# Nanobody mutations at a site on signal peptidase I

Target, signal peptidase I from Gammaproteobacteria: MGLLAAIMLAVYLANPFGTASLDPRARLLGVALYKIPSRSMEPTLQQGDFILANAARYAFADPQVGDLVVFRFPPQRSIAYVKRIAGIPGDRVRIDGGRLYVNERPVTEPYLAQQALRQPESLRMAERTVPAGQYFMLGDNRDNSNDSRYWGYVPRADLVGRVFAVWYAEDTRRIGSVR

Starting nanobody (VHH): QVQLVESGGGLVQAGGSLRLSCAASGLTFSTRFTAWFRRAPGKEREFVAAISGIIGNTYYADSVKGRFTISRDHAKNTVSLQMNSLRPEDTAVYYCAASNPAEDIHLYRPSDYDYWGQGTRVTVSA

Predicted structure:
Amino acid sequence: MGLLAAIMLAVYLANPFGTASLDPRARLLGVALYKIPSRSMEPTLQQGDFILANAARYAFADPQVGDLVVFRFPPQRSIAYVKRIAGIPGDRVRIDGGRLYVNERPVTEPYLAQQALRQPESLRMAERTVPAGQYFMLGDNRDNSNDSRYWGYVPRADLVGRVFAVWYAEDTRRIGSVR
Amino acid sequence: QVQLVESGGGLVQAGGSLRLSCAASGLTFSTRFTAWFRRAPGKEREFVAAISGIIGNTYYADSVKGRFTISRDHAKNTVSLQMNSLRPEDTAVYYCAASNPAEDIHLYRPSDYDYWGQGTRVTVSA
């Protein structure tokens, strides 16, 4: 009893998964659960969805462009956000004609197909180079997302984990794995 | 408690200039979207200008582009609106507003903002 508790505390403090979460389920079990409070990731995630994130993922693999991630919001780290990685360290990221380019290659963004983009920052963003150890985030609901276009980059240490499933949704057809 | 206080309003002749200031207590502008709205007599509040948090991108209503400049002073925790080439149609009560940090963004609607000042009156005479 005492030895097991001491070991679990030591693992919790050591944080071998490197997750930004302070939740024991994330640090000990590699699982983060979140309720989606916003529309910023529509149509991929709807307000009120409950999601699962793999908080151990980034101990074993590097974050990639296209990953859905939970992270601490760098300007106020008590708040968690969910966004999609649009740039990894060293990437050159720009938006032109509403289309995301990474290293001058267009990124396929099927979640934008039904959106009539109107915000200037959704239609065009001058090229930015992602700093070492940091990530550039975009919301799937491009016109309604408060993301890296407005507040900059996310350090790797602020990543909680990679979202992989919706386990509750109002429309039950949306329950399941998500990318 | 959060409190936003506008100042700098007054009476000015057409073609003149005014500088409005908004001071905050209980919040920091540098991490939030901050905006100026105005209400002319008998009209609804309309968007004038906004500035984003850390990056500091600026946004303007078409009616004020080139004439008004929004700026921020992190040391004083203030947001200002420099109004040049004023016209009689700029006559209104001007309100400072600030958002909570949020995943969503809608810059142009009053409902996008969580905190509001009491307003400062600007009158532009012909």
């Amino acid at each position: 009893m005492g030895l097991l508790a001491a070991i679990m505390l030591a693992v919790y403090l050591a944080n071998p998964f490197g997750t930004a979460s302070l939740d024991p389920r994330a640090r000990l079990l590699g699982v983060a659960l979140y309720k989606i409070p916003s529309r910023s990731m529509e149509p991929t995630l709807q307000q009120g969805d409950f999601i699962l994130a793999n908080a151990a993922r980034y101990a074993f693999a590097d974050p990639q462009v296209g990953d859905l991630v939970v992270f601490r919001f760098p300007p106020q780290r008590s708040i968690a956000y969910v966004k999609r990685i649009a740039g990894i360290p060293g990437d050159r990221v720009r938006i032109d004609g509403g289309r995301l380019y990474v290293n001058e290659r267009p990124v396929t963004e099927p979640y934008l197909a039904q959106q009539a983009l109107r915000q200037p920052e959704s239609l065009r963003m001058a090229e930015r180079t992602v700093p070492a150890g940091q990530y550039f985030m975009l919301g799937d609901n491009r016109d309604n997302s408060n993301d890296s276009r407005y507040w900059g980059y996310v350090p790797r240490a602020d990543l909680v984990g990679r979202v992989f499933a919706v386990w509750y949704a109002e429309d039950t057809r949306r329950i399941g794995s998500v990318r | 408690q959060v409190q936003l206080v506008e100042s700098g309003g007054g009476l000015v002749q057409a073609g003149g200039s005014l500088r409005l200031s908004c001071a905050a207590s209980g919040l920091t502008f540098s991490t939030r979207f901050t905006a100026w709205f105005r209400r002319a007599p008998g009209k609804e509040r309309e968007f004038v200008a906004a500035i984003s948090g850390i990056i500091g991108n600026t946004y303007y209503a078409d009616s004020v582009k080139g004439r008004f400049t929004i700026s921020r002073d992190h040391a004083k925790n203030t947001v200002s609106l420099q109004m040049n080439s004023l016209r009689p149609e700029d006559t209104a009560v001007y309100y400072c507003a600030a958002s909570n940090p949020a995943e969503d963004i809608h810059l142009y609607r009053p409902s996008d903002y969580d905190y509001w000042g009491q307003g400062t009156r600007v009158t532009v005479s012909a």

The nanobody's CDR3 lies along the target's Tyr81–Lys83 strand and the loops around Ser38 and Asn146, while CDR2 covers the target's Pro75 and its helical residues Tyr150 and Trp151. Nothing here was measured: all structures and effects on binding are computed predictions. Numbering is sequential along each chain, not by an antibody scheme. Each round mutates the current lead, the best nanobody so far, and is compared with it.

## Round 1: Gly53 to Pro

Gly53, in CDR2, has no stable contact with the target. With proline here, predicted affinity increases greatly, and the variant becomes the current lead.

Pro53 only grazes target Tyr150 and Trp151, but CDR3 trades several contacts, gaining a hydrogen bond from the Pro101 backbone to target Tyr81. Proline restricts the backbone, so it may help by holding CDR2 in a favorable shape.

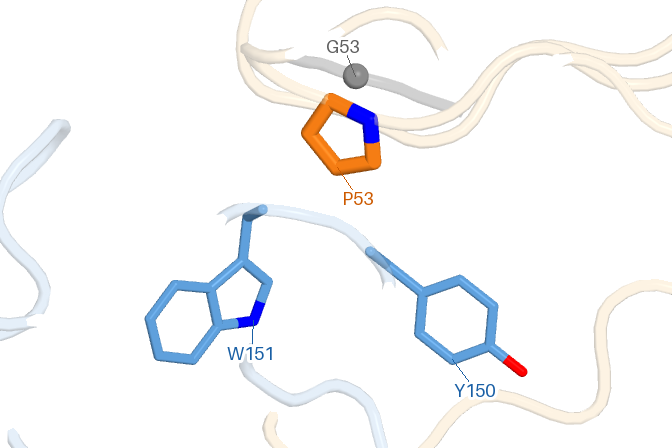
Gly53 to Pro, with the old residue in gray, the new in orange, and target Tyr150 and Trp151 in blue. These views use one predicted model apiece and draw its polar contacts as dashes; the text goes by what most predictions agree on, which may be fewer bonds.

## Round 2: Ile55 to Gly, Asn57 to Ser

In CDR2, Ile55 rests against target Tyr150 and Trp151, while Asn57 brushes target Arg128 and Arg149. The double mutant comes out far behind in the prediction and is dropped.

Neither new residue holds a contact. Losing a hydrophobic side chain from the aromatic patch is a plausible cause, though this round cannot separate the mutations.

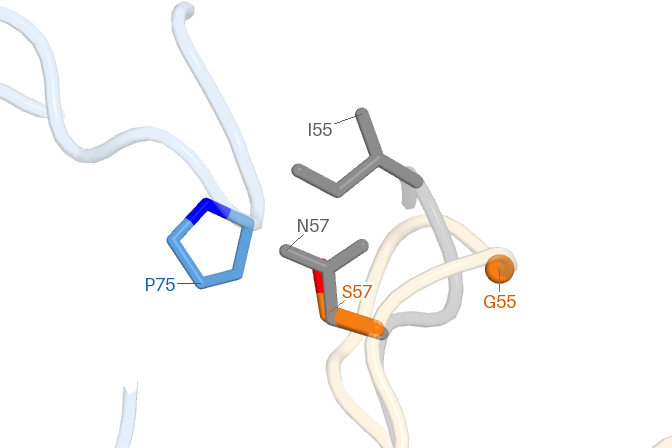
Ile55 to Gly and Asn57 to Ser, with target Pro75 and the old binder superposed on the new pose.

## Round 3: Asp104 to Ser, Ile105 to Leu

In CDR3, Asp104 touches target Ser38 and Ser40, and Ile105 touches target Asn146. Predicted affinity is essentially unchanged, so the lead stands.

Ser104 still meets target Ser40, while Leu105 keeps the Asn146 contact and forms a backbone hydrogen bond with target Asn144. Neither original side chain seems strictly required.

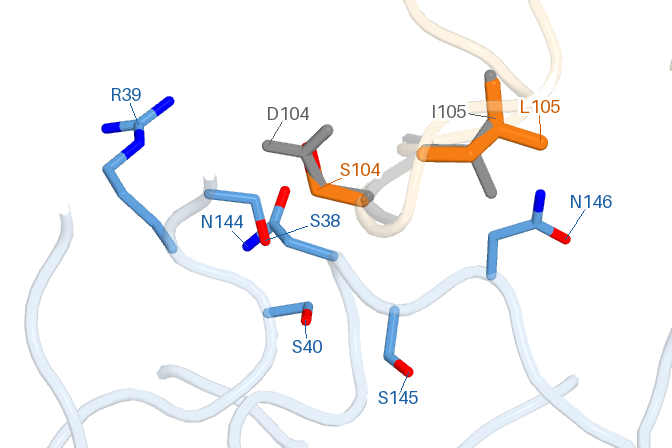
Asp104 to Ser and Ile105 to Leu, with target Ser38–Ser40 and Asn144–Asn146.

## Round 4: Ile55 to Gly

Ile55, lying against target Tyr150 and Trp151, now changes alone. Predicted affinity decreases sharply, and isoleucine stays.

The variant cannot be placed reliably on the target, so its contacts are unknown. This mutation is enough to cause a large loss without the change at position 57.

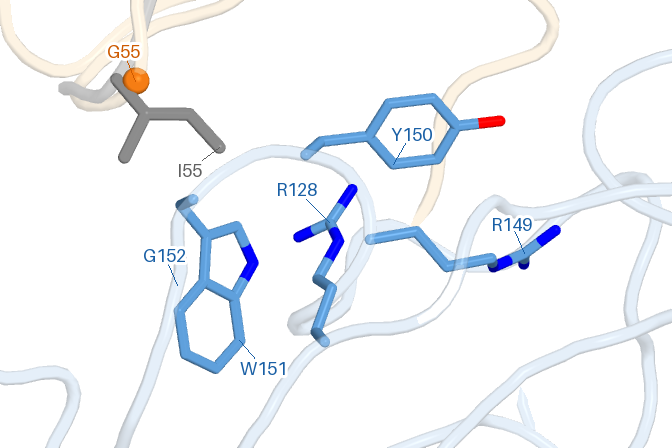
Ile55 to Gly, superposed on the earlier pose, with target Arg128 and Arg149–Gly152.

## Round 5: Ser52 to Asn, Arg109 to His

Ser52 in CDR2 sits against target Tyr150 and hydrogen-bonds to its backbone; Arg109 in CDR3 hydrogen-bonds to target Asn144. In the prediction, the pair of mutations comes out far behind, and neither is kept.

No dependable pose emerges. Disruption of either hydrogen bond could be responsible.

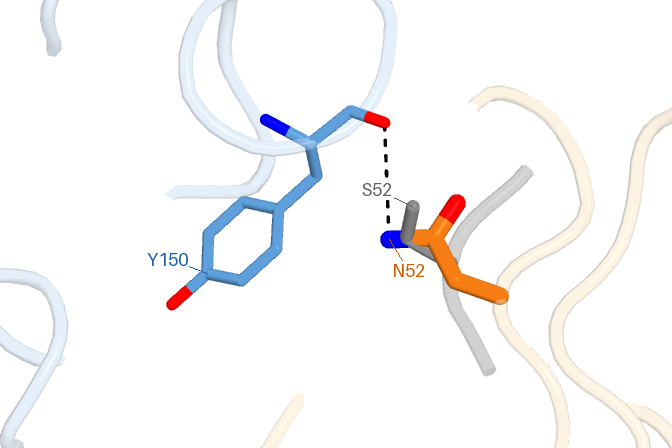
Ser52 to Asn, with target Tyr150.

## Round 6: Tyr108 to Arg

Tyr108 in CDR3 contacts target Gln119 and Glu121, hydrogen-bonding to the latter. Predicted affinity increases with arginine, which joins Pro53 in the current lead.

Arg108 hydrogen-bonds to target Gln119, leans on Pro120 and forms a salt bridge with Glu121. Pairing a positive charge with that carboxylate probably supplies the gain.

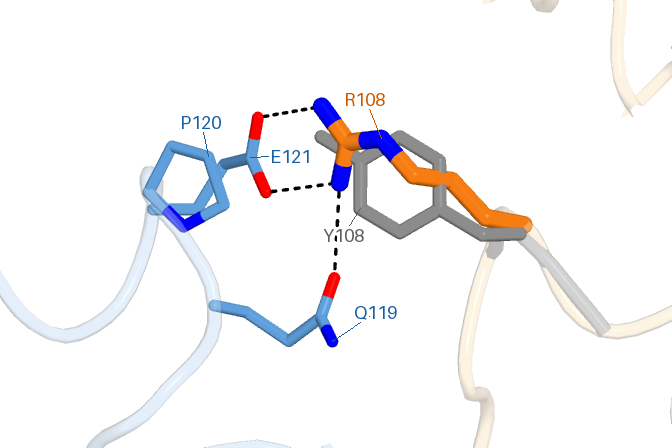
Tyr108 to Arg, with target Gln119, Pro120 and Glu121.

## Round 7: Glu103 to Thr, His106 to Leu

Glu103 in CDR3 touches target Pro37 and Tyr81, hydrogen-bonding to Ser38 and Val82 through its side chain and to Lys83 and Asn146 through its backbone. The binder's His106 hydrogen-bonds to target Gln119. Predicted affinity decreases steeply, and the lead is retained.

Thr103 has no lasting contact, and neighboring Ala102 loses its backbone hydrogen bonds. Leu106 meets target Asp143, Asn144 and Tyr150. The loop's central network appears to be disrupted, although either mutation could contribute.

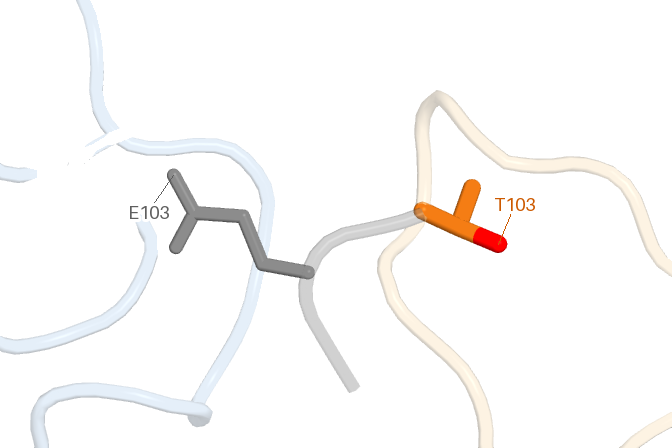
Glu103 to Thr, with the old binder superposed on the new pose and no target residue near enough to draw.

## Round 8: Ile55 to Val

Valine removes one carbon from Ile55, which contacts target Tyr150 and Trp151. The variant comes out level in the prediction and is not adopted.

Val55 still reaches Trp151, suggesting that a smaller branched hydrophobic residue suffices.

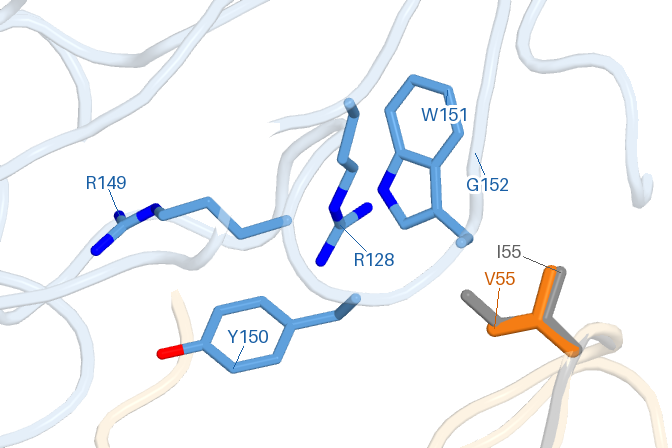
Ile55 to Val, with target Arg128 and Arg149–Gly152.

## Round 9: Ile55 to Thr, Pro101 to Val

Ile55 covers target Tyr150 and Trp151; Pro101 in CDR3 rests on target Ile79 and hydrogen-bonds through its backbone to target Tyr81. This variant comes out far behind in the prediction and is set aside.

Thr55 touches target Pro75 instead of the aromatic pair, and Val101 holds no contact. Threonine resembles valine in shape, so its polarity may suit the patch poorly, but losing the proline could matter as much.

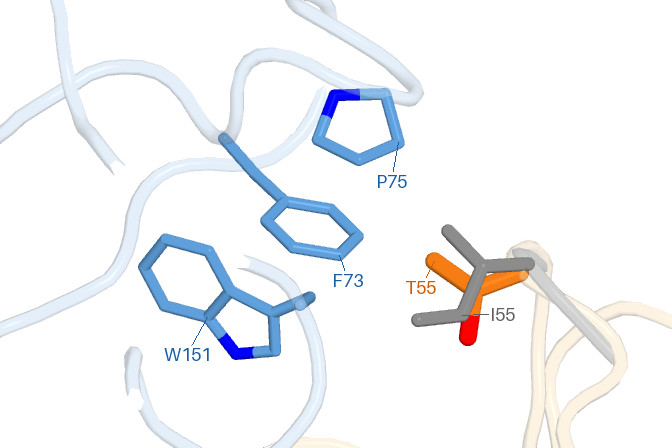
Ile55 to Thr, with target Phe73, Pro75 and Trp151 and the old binder superposed on the new pose.

## Round 10: Ile54 to Gly, His106 to Arg

Ile54 in CDR2 lies against target Pro75, and His106 hydrogen-bonds to target Gln119. Together the mutations come out ahead in the prediction, and both enter the current lead.

Gly54 scarcely reaches Pro75, but the binder's Pro53 now settles against target Phe73 and Pro75, and its Thr31 meets target Gln76. Arg106 contacts target Asn144, while Glu103 and Ile105 in the same loop each lose a hydrogen bond. Removing bulk may let CDR2 sit closer, though neither mutation can be credited alone.

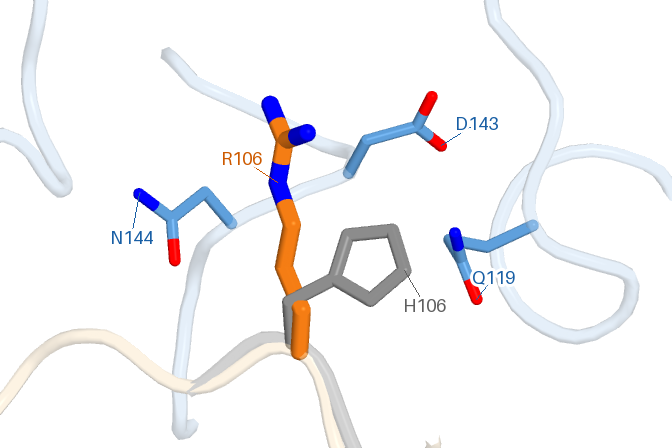
His106 to Arg, with target Gln119, Asp143 and Asn144.

## Round 11: Glu103 to Asn, Asp104 to Thr

Glu103 now hydrogen-bonds to target Ser40, Val82, Lys83 and Asn146 and touches Pro37 and Tyr81. Its neighbor Asp104 contacts target Ser38, Ser40 and Asn144. Predicted affinity hardly moves, leaving the lead in place.

Asn103 preserves the Tyr81 contact and the backbone bonds to Lys83 and Asn146; Thr104 stays against Ser40 and Asn144. Those backbone bonds, absent with Thr103, may matter more than the glutamate's charge.

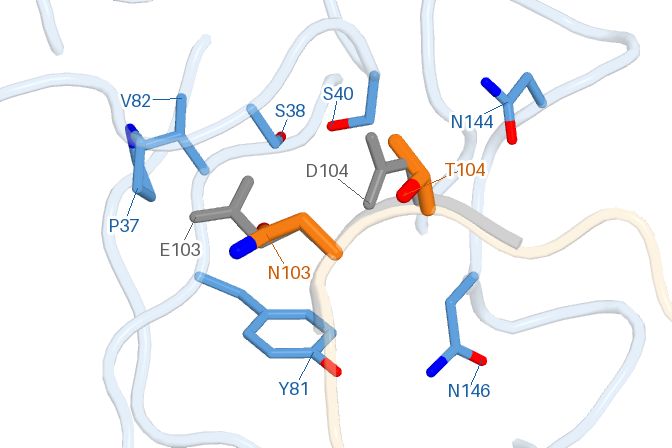
Glu103 to Asn and Asp104 to Thr, with target residues including Ser38, Ser40, Tyr81 and Asn146.

## Round 12: Ser52 to Phe

An aromatic ring replaces the Ser52 hydroxyl, which bonds to the backbone of target Tyr150. Predicted affinity decreases greatly, so serine remains.

Phe52 touches Tyr150 without that bond, and binder Pro53, Ile55 and Tyr59 lose contact with target Phe73, Trp151 and Glu121, respectively. The ring probably wedges CDR2 away from the surface.

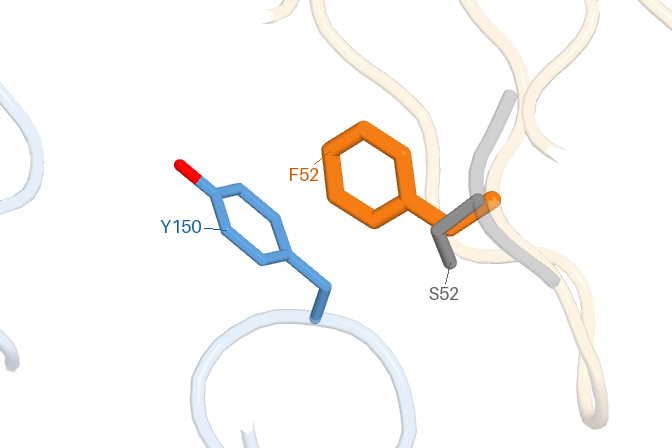
Ser52 to Phe, with target Tyr150.

## Round 13: Ile55 to Gly, Arg106 to Phe

In the current lead, Ile55 contacts target Trp151 and Arg106 contacts target Asn144. The prediction puts the double mutant far behind, and it is discarded.

Phe106 lies against target Asp143 and Asn144, while Gly55 makes no persistent contact. Given round 4, the glycine is the likelier cause.

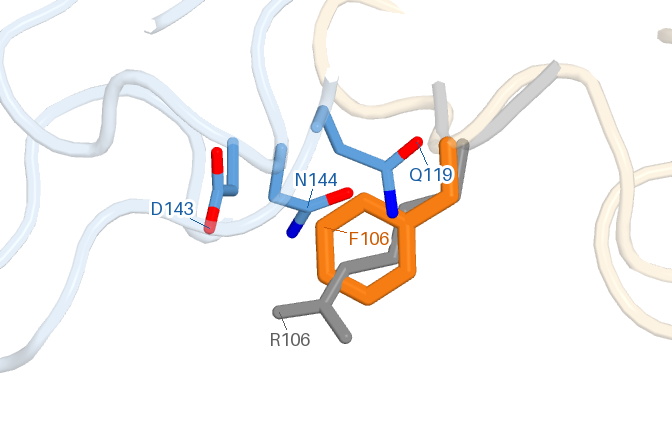
Arg106 to Phe, with target Gln119, Asp143 and Asn144.

## Round 14: Arg106 to Asn, Pro110 to Ala

Arg106 touches target Asn144, whereas Pro110, also in CDR3, has no regular partner on the target. Predicted affinity stays about the same, and neither mutation is carried forward.

Asn106 turns to target Gln119, and Ala110 remains unengaged. Binder Asp104 gains a salt bridge with target Arg39, and the Ile105 backbone rearranges its hydrogen bonds. These changes may offset the contacts lost at target Asn144.

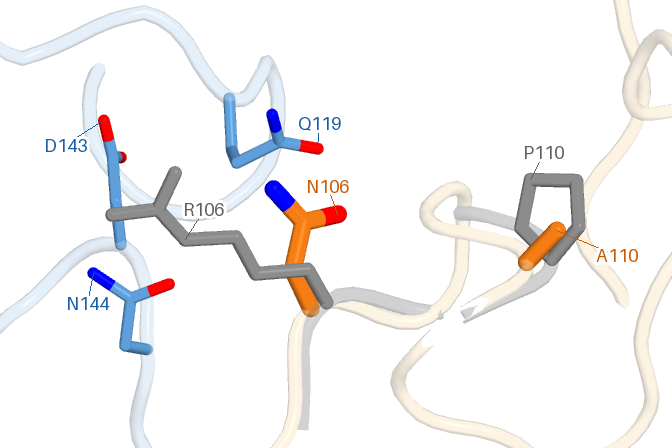
Arg106 to Asn and Pro110 to Ala, with target Gln119, Asp143 and Asn144.

## Round 15: Arg108 to Tyr

Tyrosine returns in place of Arg108, which contacts target Gln119 and Pro120 and forms a salt bridge with Glu121. The two come out about even in the prediction, so arginine stays.

Tyr108 again touches Gln119 and hydrogen-bonds to Glu121. The contacts do not explain why arginine's predicted advantage in round 6 is absent here.

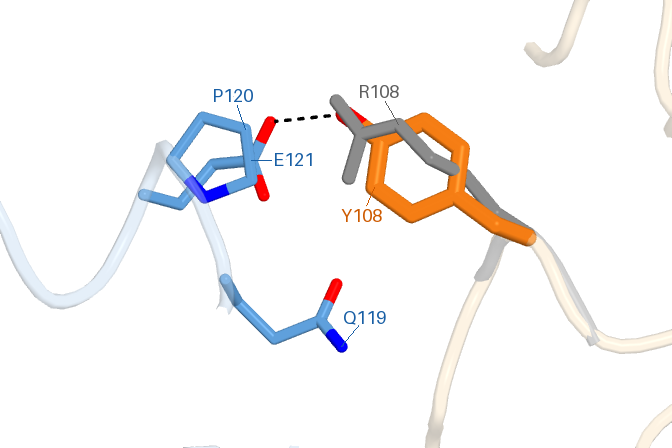
Arg108 to Tyr, with target Gln119, Pro120 and Glu121.

## Round 16: Asp104 to Ser

Asp104 sits against target Ser38, Ser40 and Asn144. Serine leaves predicted affinity much as it is, and the lead is unchanged.

Ser104 hydrogen-bonds to target Ser38 and the backbone of Ser40, apparently an even trade in this polar loop.

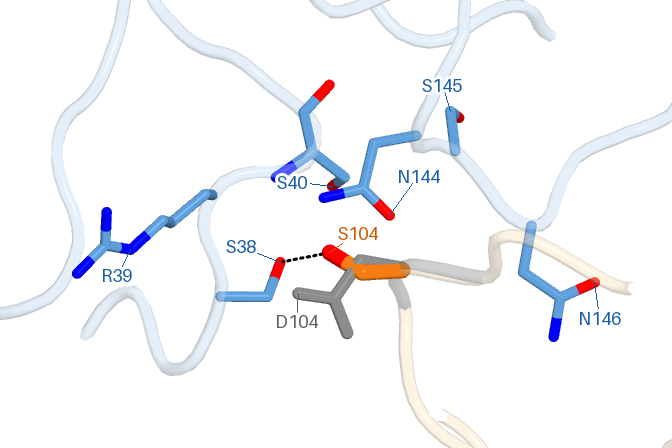
Asp104 to Ser, with target Ser38–Ser40 and Asn144–Asn146.

## The design with Pro53, Gly54, Arg106 and Arg108

The best design overall is the lead from round 10, carrying Gly53 to Pro, Ile54 to Gly, His106 to Arg and Tyr108 to Arg. It comes out far ahead of the start in the prediction, with a confidently modelled interface.

Final sequence: QVQLVESGGGLVQAGGSLRLSCAASGLTFSTRFTAWFRRAPGKEREFVAAISPGIGNTYYADSVKGRFTISRDHAKNTVSLQMNSLRPEDTAVYYCAASNPAEDIRLRRPSDYDYWGQGTRVTVSA

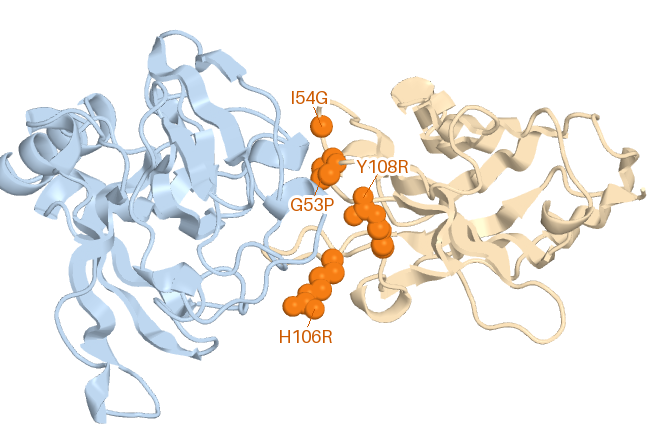
The whole final complex, with the target in pale blue, the binder in pale orange and side chains that differ from the start as orange spheres.

## What the predictions favor

In CDR2, the predictions favor a close fit to the target's Phe73, Pro75, Tyr150 and Trp151. That means a small hydrogen-bonding serine at binder position 52, proline at 53, and a branched hydrophobic residue, isoleucine or valine, at 55. Gly54 and Arg106 are favored as a pair, with their separate contributions unresolved.

In CDR3, Pro101, Ala102 and residue 103 appear to carry the interface through backbone hydrogen bonds to target Tyr81, Lys83 and Asn146. Glutamate or asparagine serves at 103, and small polar residues suit 104. Position 108 does well with a hydrogen-bond donor facing target Glu121, with arginine ahead of tyrosine in only one of two backgrounds.

The predictions argue most directly against glycine at 55 and a bulky ring at 52. Asn52, Thr55, Val101, Thr103, Leu106 and His109 also warrant caution in the binder, though each appears only in an unfavorable double mutant.